# A nanobody against the strand and helix of TolA

How do you grip a surface that asks for several kinds of chemistry at once? Our target is TolA, an inner membrane protein involved in cell envelope integrity. At this site, a strand offers backbone hydrogen bonds and a charged arginine, while the neighbouring helix mixes greasy and polar side chains. A nanobody has to meet them with its binding loops, CDR1, CDR2 and CDR3.

Here is the target sequence: MNRKVYLLAATLLIGCQGNDQQSQKQKQEFRVVNSWANDFINAVMGDFSDINEYAGRSCTIRVHQPKGSHKITGMRVVEGDTRLCIAATKAIQAASDKGVLPLTPGPVGEEFPLDINP

And here is the starting nanobody: DVQLVESGGGSVQAGGSLRLSCAASGKTDKIFLMGWFRQAPGKEREGVAAGQTFSDITYYADSVKGRFTVSLDNAENTVYLQMNSLKPEDTALYYCAASHAVYILEIKPSDFDYWGQGTQVTVSS

Every structure and outcome here comes from computation, with no affinity measured. Numbering runs sequentially along each chain, without an antibody scheme.

In the starting model, the binder's CDR3 lies along the target strand, Thr73 to Val77, and its Asp113 forms a salt bridge with target Arg76. Binder Phe32 and Phe54 meet the target helix, Thr82 to Gln93. Each step makes replacements in the parent sequence, meaning the best design so far.

## The rim and the helix face

We begin in CDR1 with Asp29→Ser, and the predicted consequence is weakened binding. The aspartate hydrogen-bonds to target Thr82, whereas the serine variant cannot be placed on the target with confidence. Serine is shorter and uncharged, so it may be a poorer partner for that hydroxyl. We keep the parent.

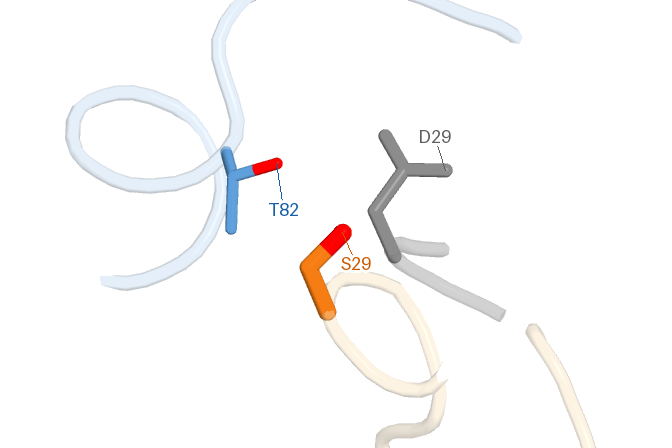
Asp29→Ser beside target Thr82, with the old side chain gray, the new one orange and target residues blue. These views use one predicted model apiece and draw its polar contacts as dashes; the text follows the consensus of the predictions, so the two can differ.

Next comes Leu105→Ala in CDR3. By the model's reckoning, this variant is a stronger binder than its parent. Leucine rests against target Thr73; alanine keeps that contact and adds a hydrogen bond between the two backbones. Less bulk probably lets the chains draw closer. Elsewhere, binder Phe32 gains contact with target Thr82, while binder Ala101 eases away from target Arg76. This becomes the parent sequence.

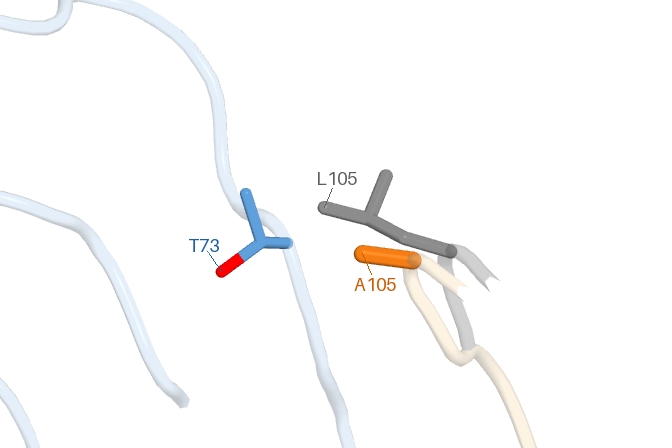
Leu105→Ala beside target Thr73.

With Phe54→Met in CDR2, the binder's hold is expected to loosen. The ring lies against both Ile86 and Lys90 of the target helix, but methionine reaches only Ile86. Binder Ala101 regains target Arg76, while binder Val102 loses its side-chain contact with target Met75. A broad ring seems better at covering this helix face than a flexible chain, and Phe54 stays.

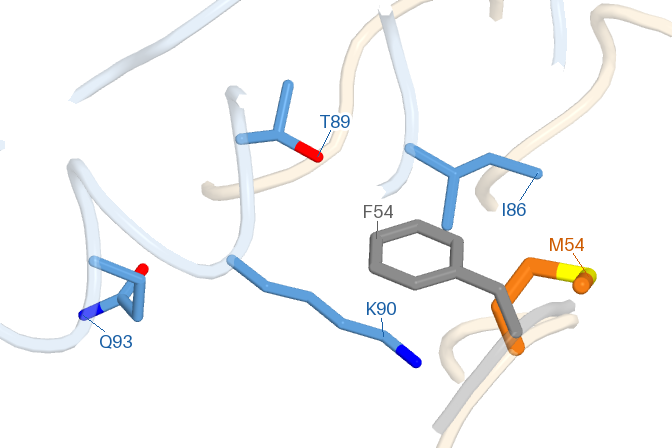
Phe54→Met with target Ile86, Thr89, Lys90 and Gln93.

## Around target Arg76 and Val77

Now we change CDR3 with Ala101→Trp, and the computed outcome is a steep decline. Alanine only grazes target Met75 and Arg76, and with tryptophan the model finds no reliable arrangement. Light contact need not mean spare room: this close to the strand, a large ring may push the loop away. We keep alanine.

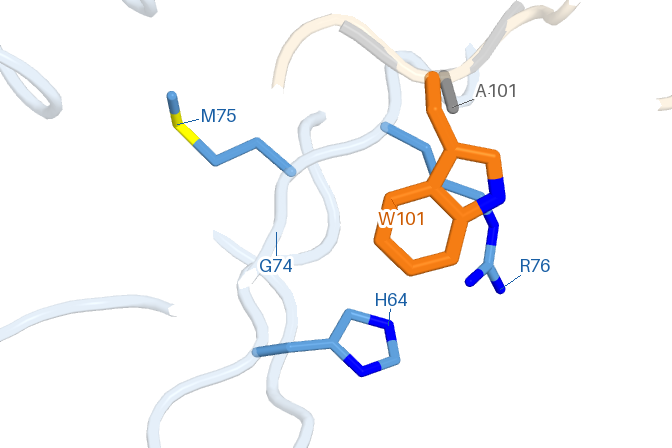
Ala101→Trp with target His64, Gly74, Met75 and Arg76.

One position back, take the mutant His100→Arg: predicted binding is diminished. In this parent, histidine merely brushes target Arg76 and Val77, and arginine does the same, while binder Lys30 gains contact with Val77. These contacts do not explain the loss, though a positive charge near Arg76 could be unwelcome. The parent stands.

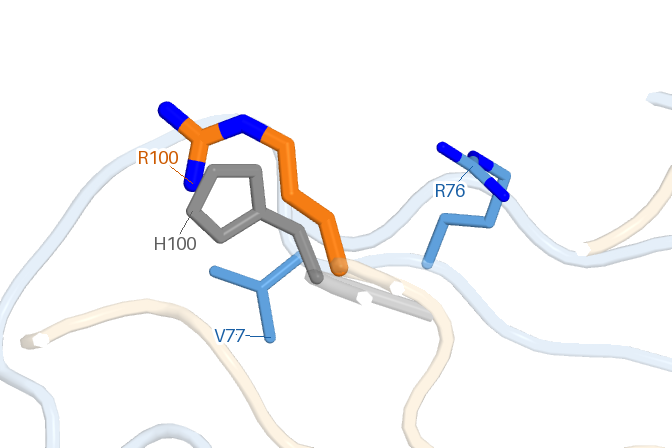
His100→Arg near target Arg76 and Val77.

Back in CDR1, the modelled consequence of Phe32→Ile is greatly weakened binding. Phenylalanine spans target Val77, Thr82 and Ile86, bridging strand and helix. The isoleucine variant has no dependable placement. Both residues are hydrophobic, so the ring's reach and shape are probably what count. Phe32 remains.

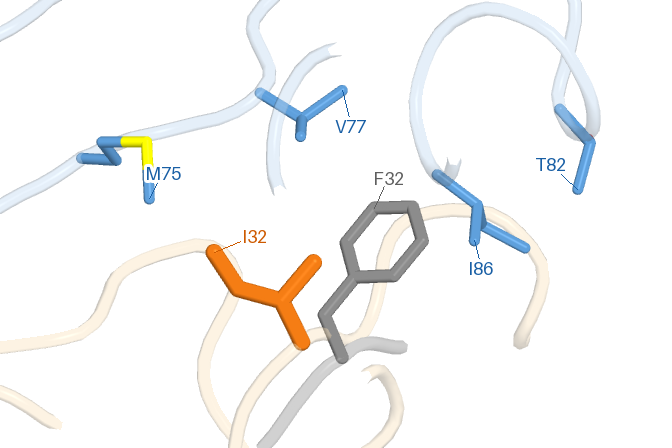
Phe32→Ile with target Met75, Val77, Thr82 and Ile86.

## The flanks of the site

This step pairs Ala105→Asn with Asp113→Gln, both in CDR3. The model judges the variant a much weaker binder than its parent. It disturbs both the close approach to target Thr73 and the salt bridge to target Arg76, and no convincing complex emerges. This step alone cannot divide the blame, and neither replacement is kept.

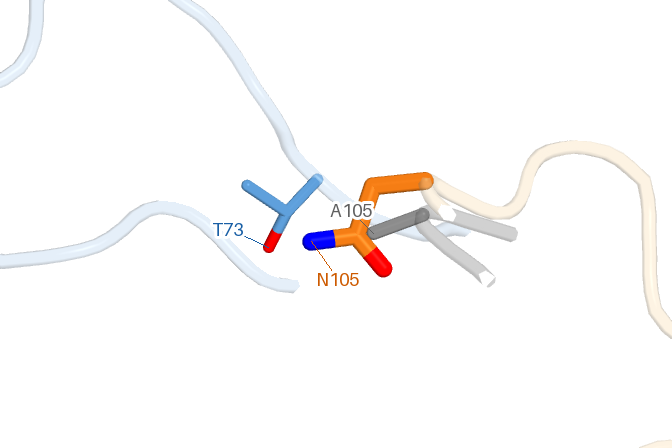
Ala105→Asn, one replacement of the pair, beside target Thr73.

With Lys30→Tyr in CDR1 and Phe54→Ser in CDR2 both present, the predicted hold loosens sharply. In the parent, Lys30 hydrogen-bonds to target Thr82 and the backbone of target Gly80, while Phe54 covers target Ile86 and Lys90. The variant's position is left uncertain. Losing either the lysine's amine or the ring on the helix could be responsible, and we discard both replacements.

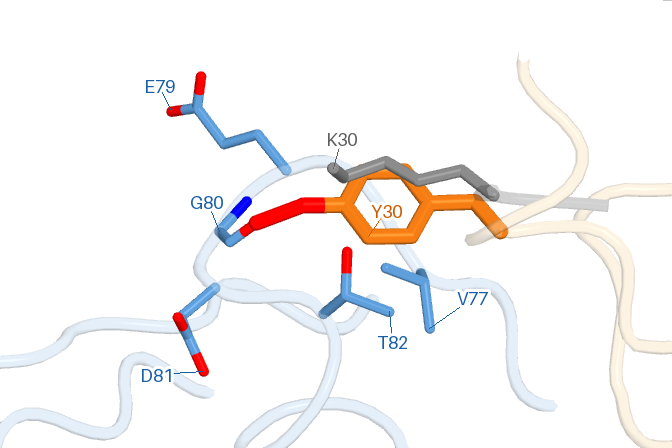
Lys30→Tyr, one replacement of the pair, with target Val77, Glu79, Gly80, Asp81 and Thr82.

We turn to Tyr103→Trp in CDR3, and the outcome for predicted binding is a decline. Tyrosine lies along target Ile72 through Met75, with its backbone hydrogen-bonded to Met75. Tryptophan keeps Ile72, Thr73 and Gly74 and gains contact with target Gln93, including a hydrogen bond. But it loses Met75, backbone bond and all. The new bond apparently cannot pay for the disturbed strand pairing, so tyrosine stays.

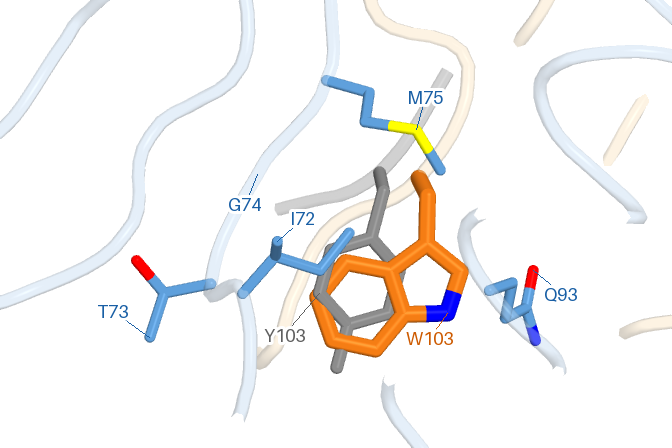
Tyr103→Trp with target Ile72, Thr73, Gly74, Met75 and Gln93.

## The base of CDR3 and its neighbours

Consider the mutant Asp113→Pro: computed binding is greatly diminished. Aspartate's carboxylate pairs with the positive charge of target Arg76. Proline has no charge to offer and also constrains the backbone, either of which could explain why the model cannot settle on a complex. The parent is unchanged.

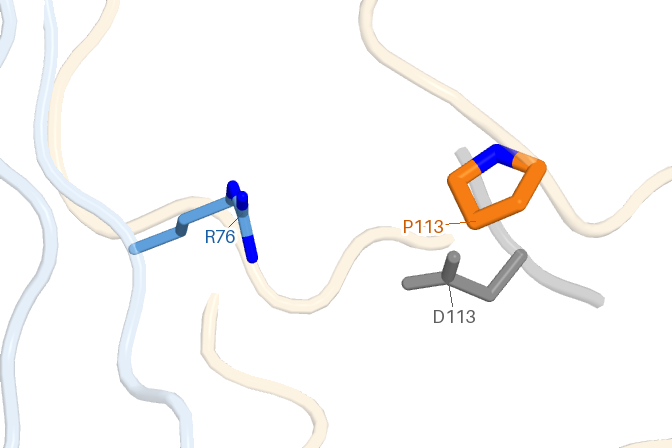
Asp113→Pro beside target Arg76.

Now combine Tyr103→Leu with Asp113→Phe. The predicted consequence is weakened binding. Leucine preserves the contacts with target Ile72 through Met75, including the backbone bond, and adds target Gln93. Phenylalanine makes no consistent contact with the target, and binder Ala105 loses its packing against target Thr73. The missing salt bridge is a plausible cause, but the effects are not separated. We retain neither replacement.

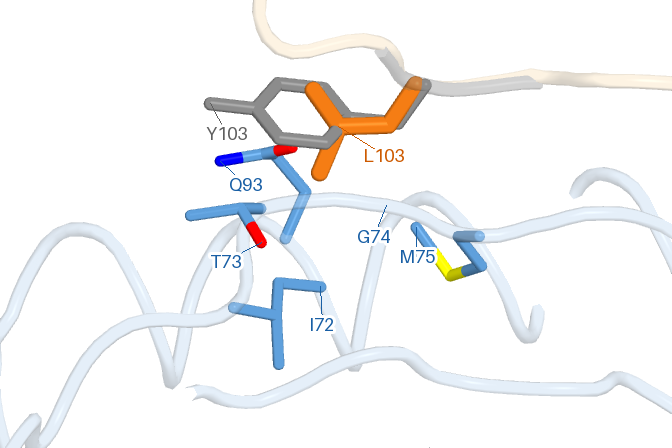
Tyr103→Leu, one replacement of the pair, with target Ile72, Thr73, Gly74, Met75 and Gln93.

What about Asp113→Trp? By the model's estimate, this variant binds far more weakly than the parent. The salt bridge to target Arg76 is gone, and no trustworthy binding geometry appears. An aromatic ring can stack against arginine in principle, but nothing here suggests that it substitutes for the charge. Aspartate stays.

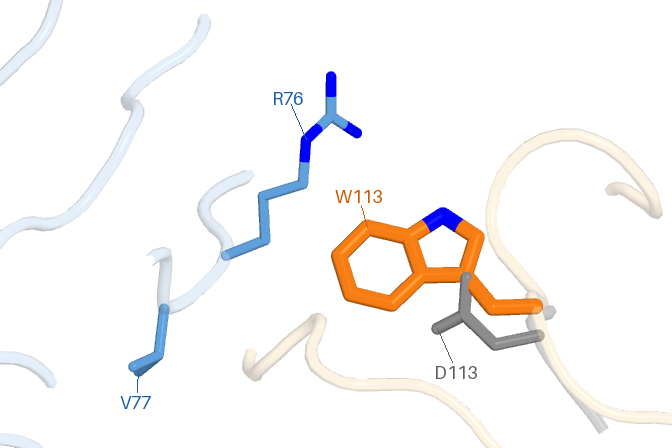
Asp113→Trp near target Arg76 and Val77.

With Ser99→Glu at the start of CDR3, the hold is predicted to slacken considerably. Serine just skims target Arg76, so an acid might look like a natural partner. Yet the model cannot confidently dock the variant. Perhaps the longer, charged side chain crowds the loop's base or competes with binder Asp113; the contacts cannot tell us. We keep serine.

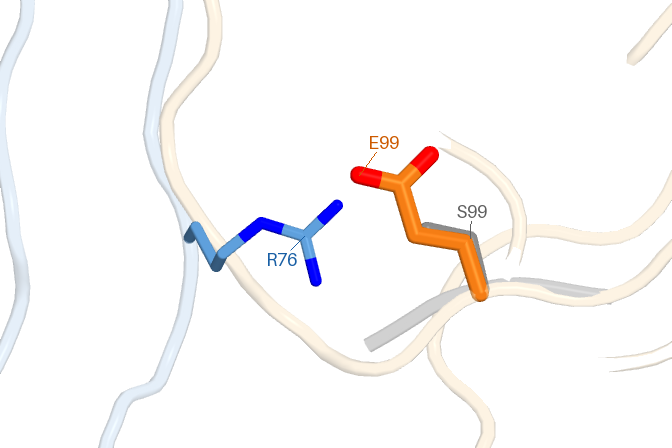
Ser99→Glu near target Arg76, with the variant laid onto the earlier design's pose.

Here we make Asp113→Gln by itself, and the modelled outcome is a large decline. Glutamine can form hydrogen bonds but cannot form the salt bridge to target Arg76, and the complex is again poorly defined. Every variant lacking Asp113 fares worse, which points to the charge. This replacement could also account for the earlier paired result, leaving the effect of Ala105→Asn unknown. The parent stands.

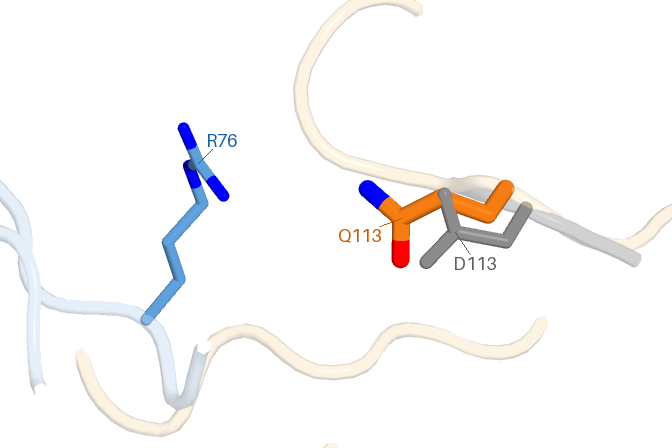
Asp113→Gln beside target Arg76.

## Between strand and helix

In the middle of CDR3, take the mutant Val102→Ile: predicted binding is greatly enhanced. Valine touches target Met75 and Thr89 and shares a backbone hydrogen bond with Met75. Isoleucine keeps all of this and also reaches target Val77 and Ile86. One extra carbon seems to fill hydrophobic space between strand and helix, while the branched shape still suits an extended backbone. This becomes the parent sequence.

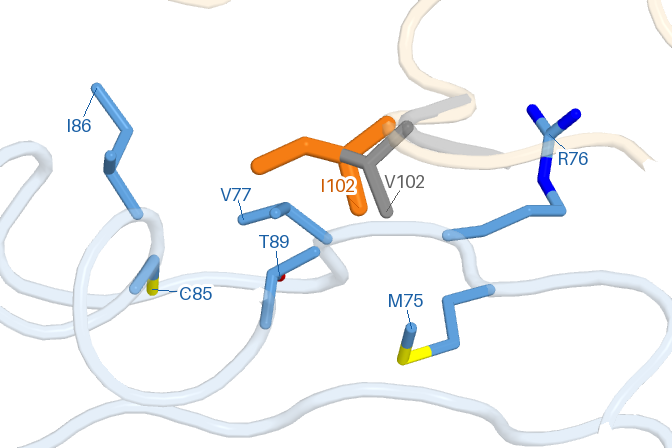
Val102→Ile with target Met75, Arg76, Val77, Cys85, Ile86 and Thr89.

We then pair Ile57→His in CDR2 with His100→Gln in CDR3, and the predicted consequence is strengthened binding. Ile57 has no lasting target contact, while histidine there lightly touches target Gln93. His100 has a backbone bond to target Val77 in this parent, whereas glutamine only brushes Arg76 and Val77.

Other contacts shift too. Binder Gln52 gains a hydrogen bond to target Gln93, binder Ala101 settles against target Arg76, and binder Lys30 loses its bond to target Gly80. The benefit may be indirect, and neither replacement can take sole credit. Both are carried forward.

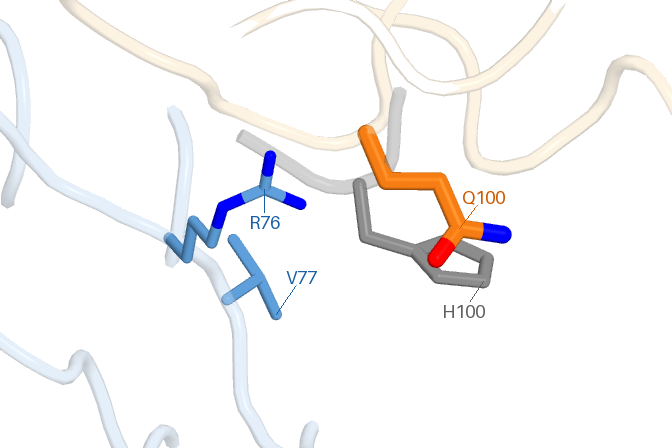
His100→Gln, one replacement of the pair, near target Arg76 and Val77.

## What this surface asks of a binder

The best design carries Leu105→Ala, Val102→Ile, Ile57→His and His100→Gln. Its interface is modelled with confidence, and it is predicted to bind far better than the starting nanobody.

Here is its sequence: DVQLVESGGGSVQAGGSLRLSCAASGKTDKIFLMGWFRQAPGKEREGVAAGQTFSDHTYYADSVKGRFTVSLDNAENTVYLQMNSLKPEDTALYYCAASQAIYIAEIKPSDFDYWGQGTQVTVSS

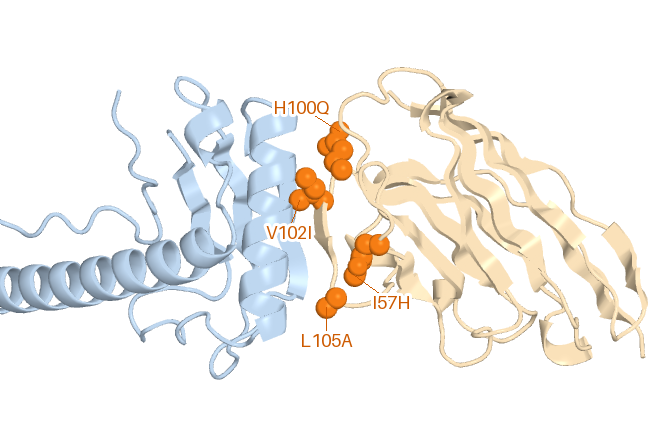
The whole final complex, with the target pale blue, the binder pale orange and side chains that differ from the start shown as orange spheres.

The predictions favor a CDR3 that lies close along the target strand. Binder positions 102 and 103 pair their backbones with target Met75, and a small alanine at 105 pairs with target Thr73. Position 102 prefers isoleucine, reaching into the hydrophobic space between strand and helix, while tyrosine suits 103.

They also favor phenylalanines at binder positions 32 and 54, flanking target Ile86, and an aspartate at 113 facing target Arg76, which the backbone of binder Asp111 also engages. At the edges, they support keeping binder Asp29, and the final model has binder Gln52 bonded to target Gln93.

They argue against tryptophan at binder position 101 or 103, glutamate at 99, arginine at 100, swapping either phenylalanine for a nonaromatic side chain, and giving up the negative charge at 113.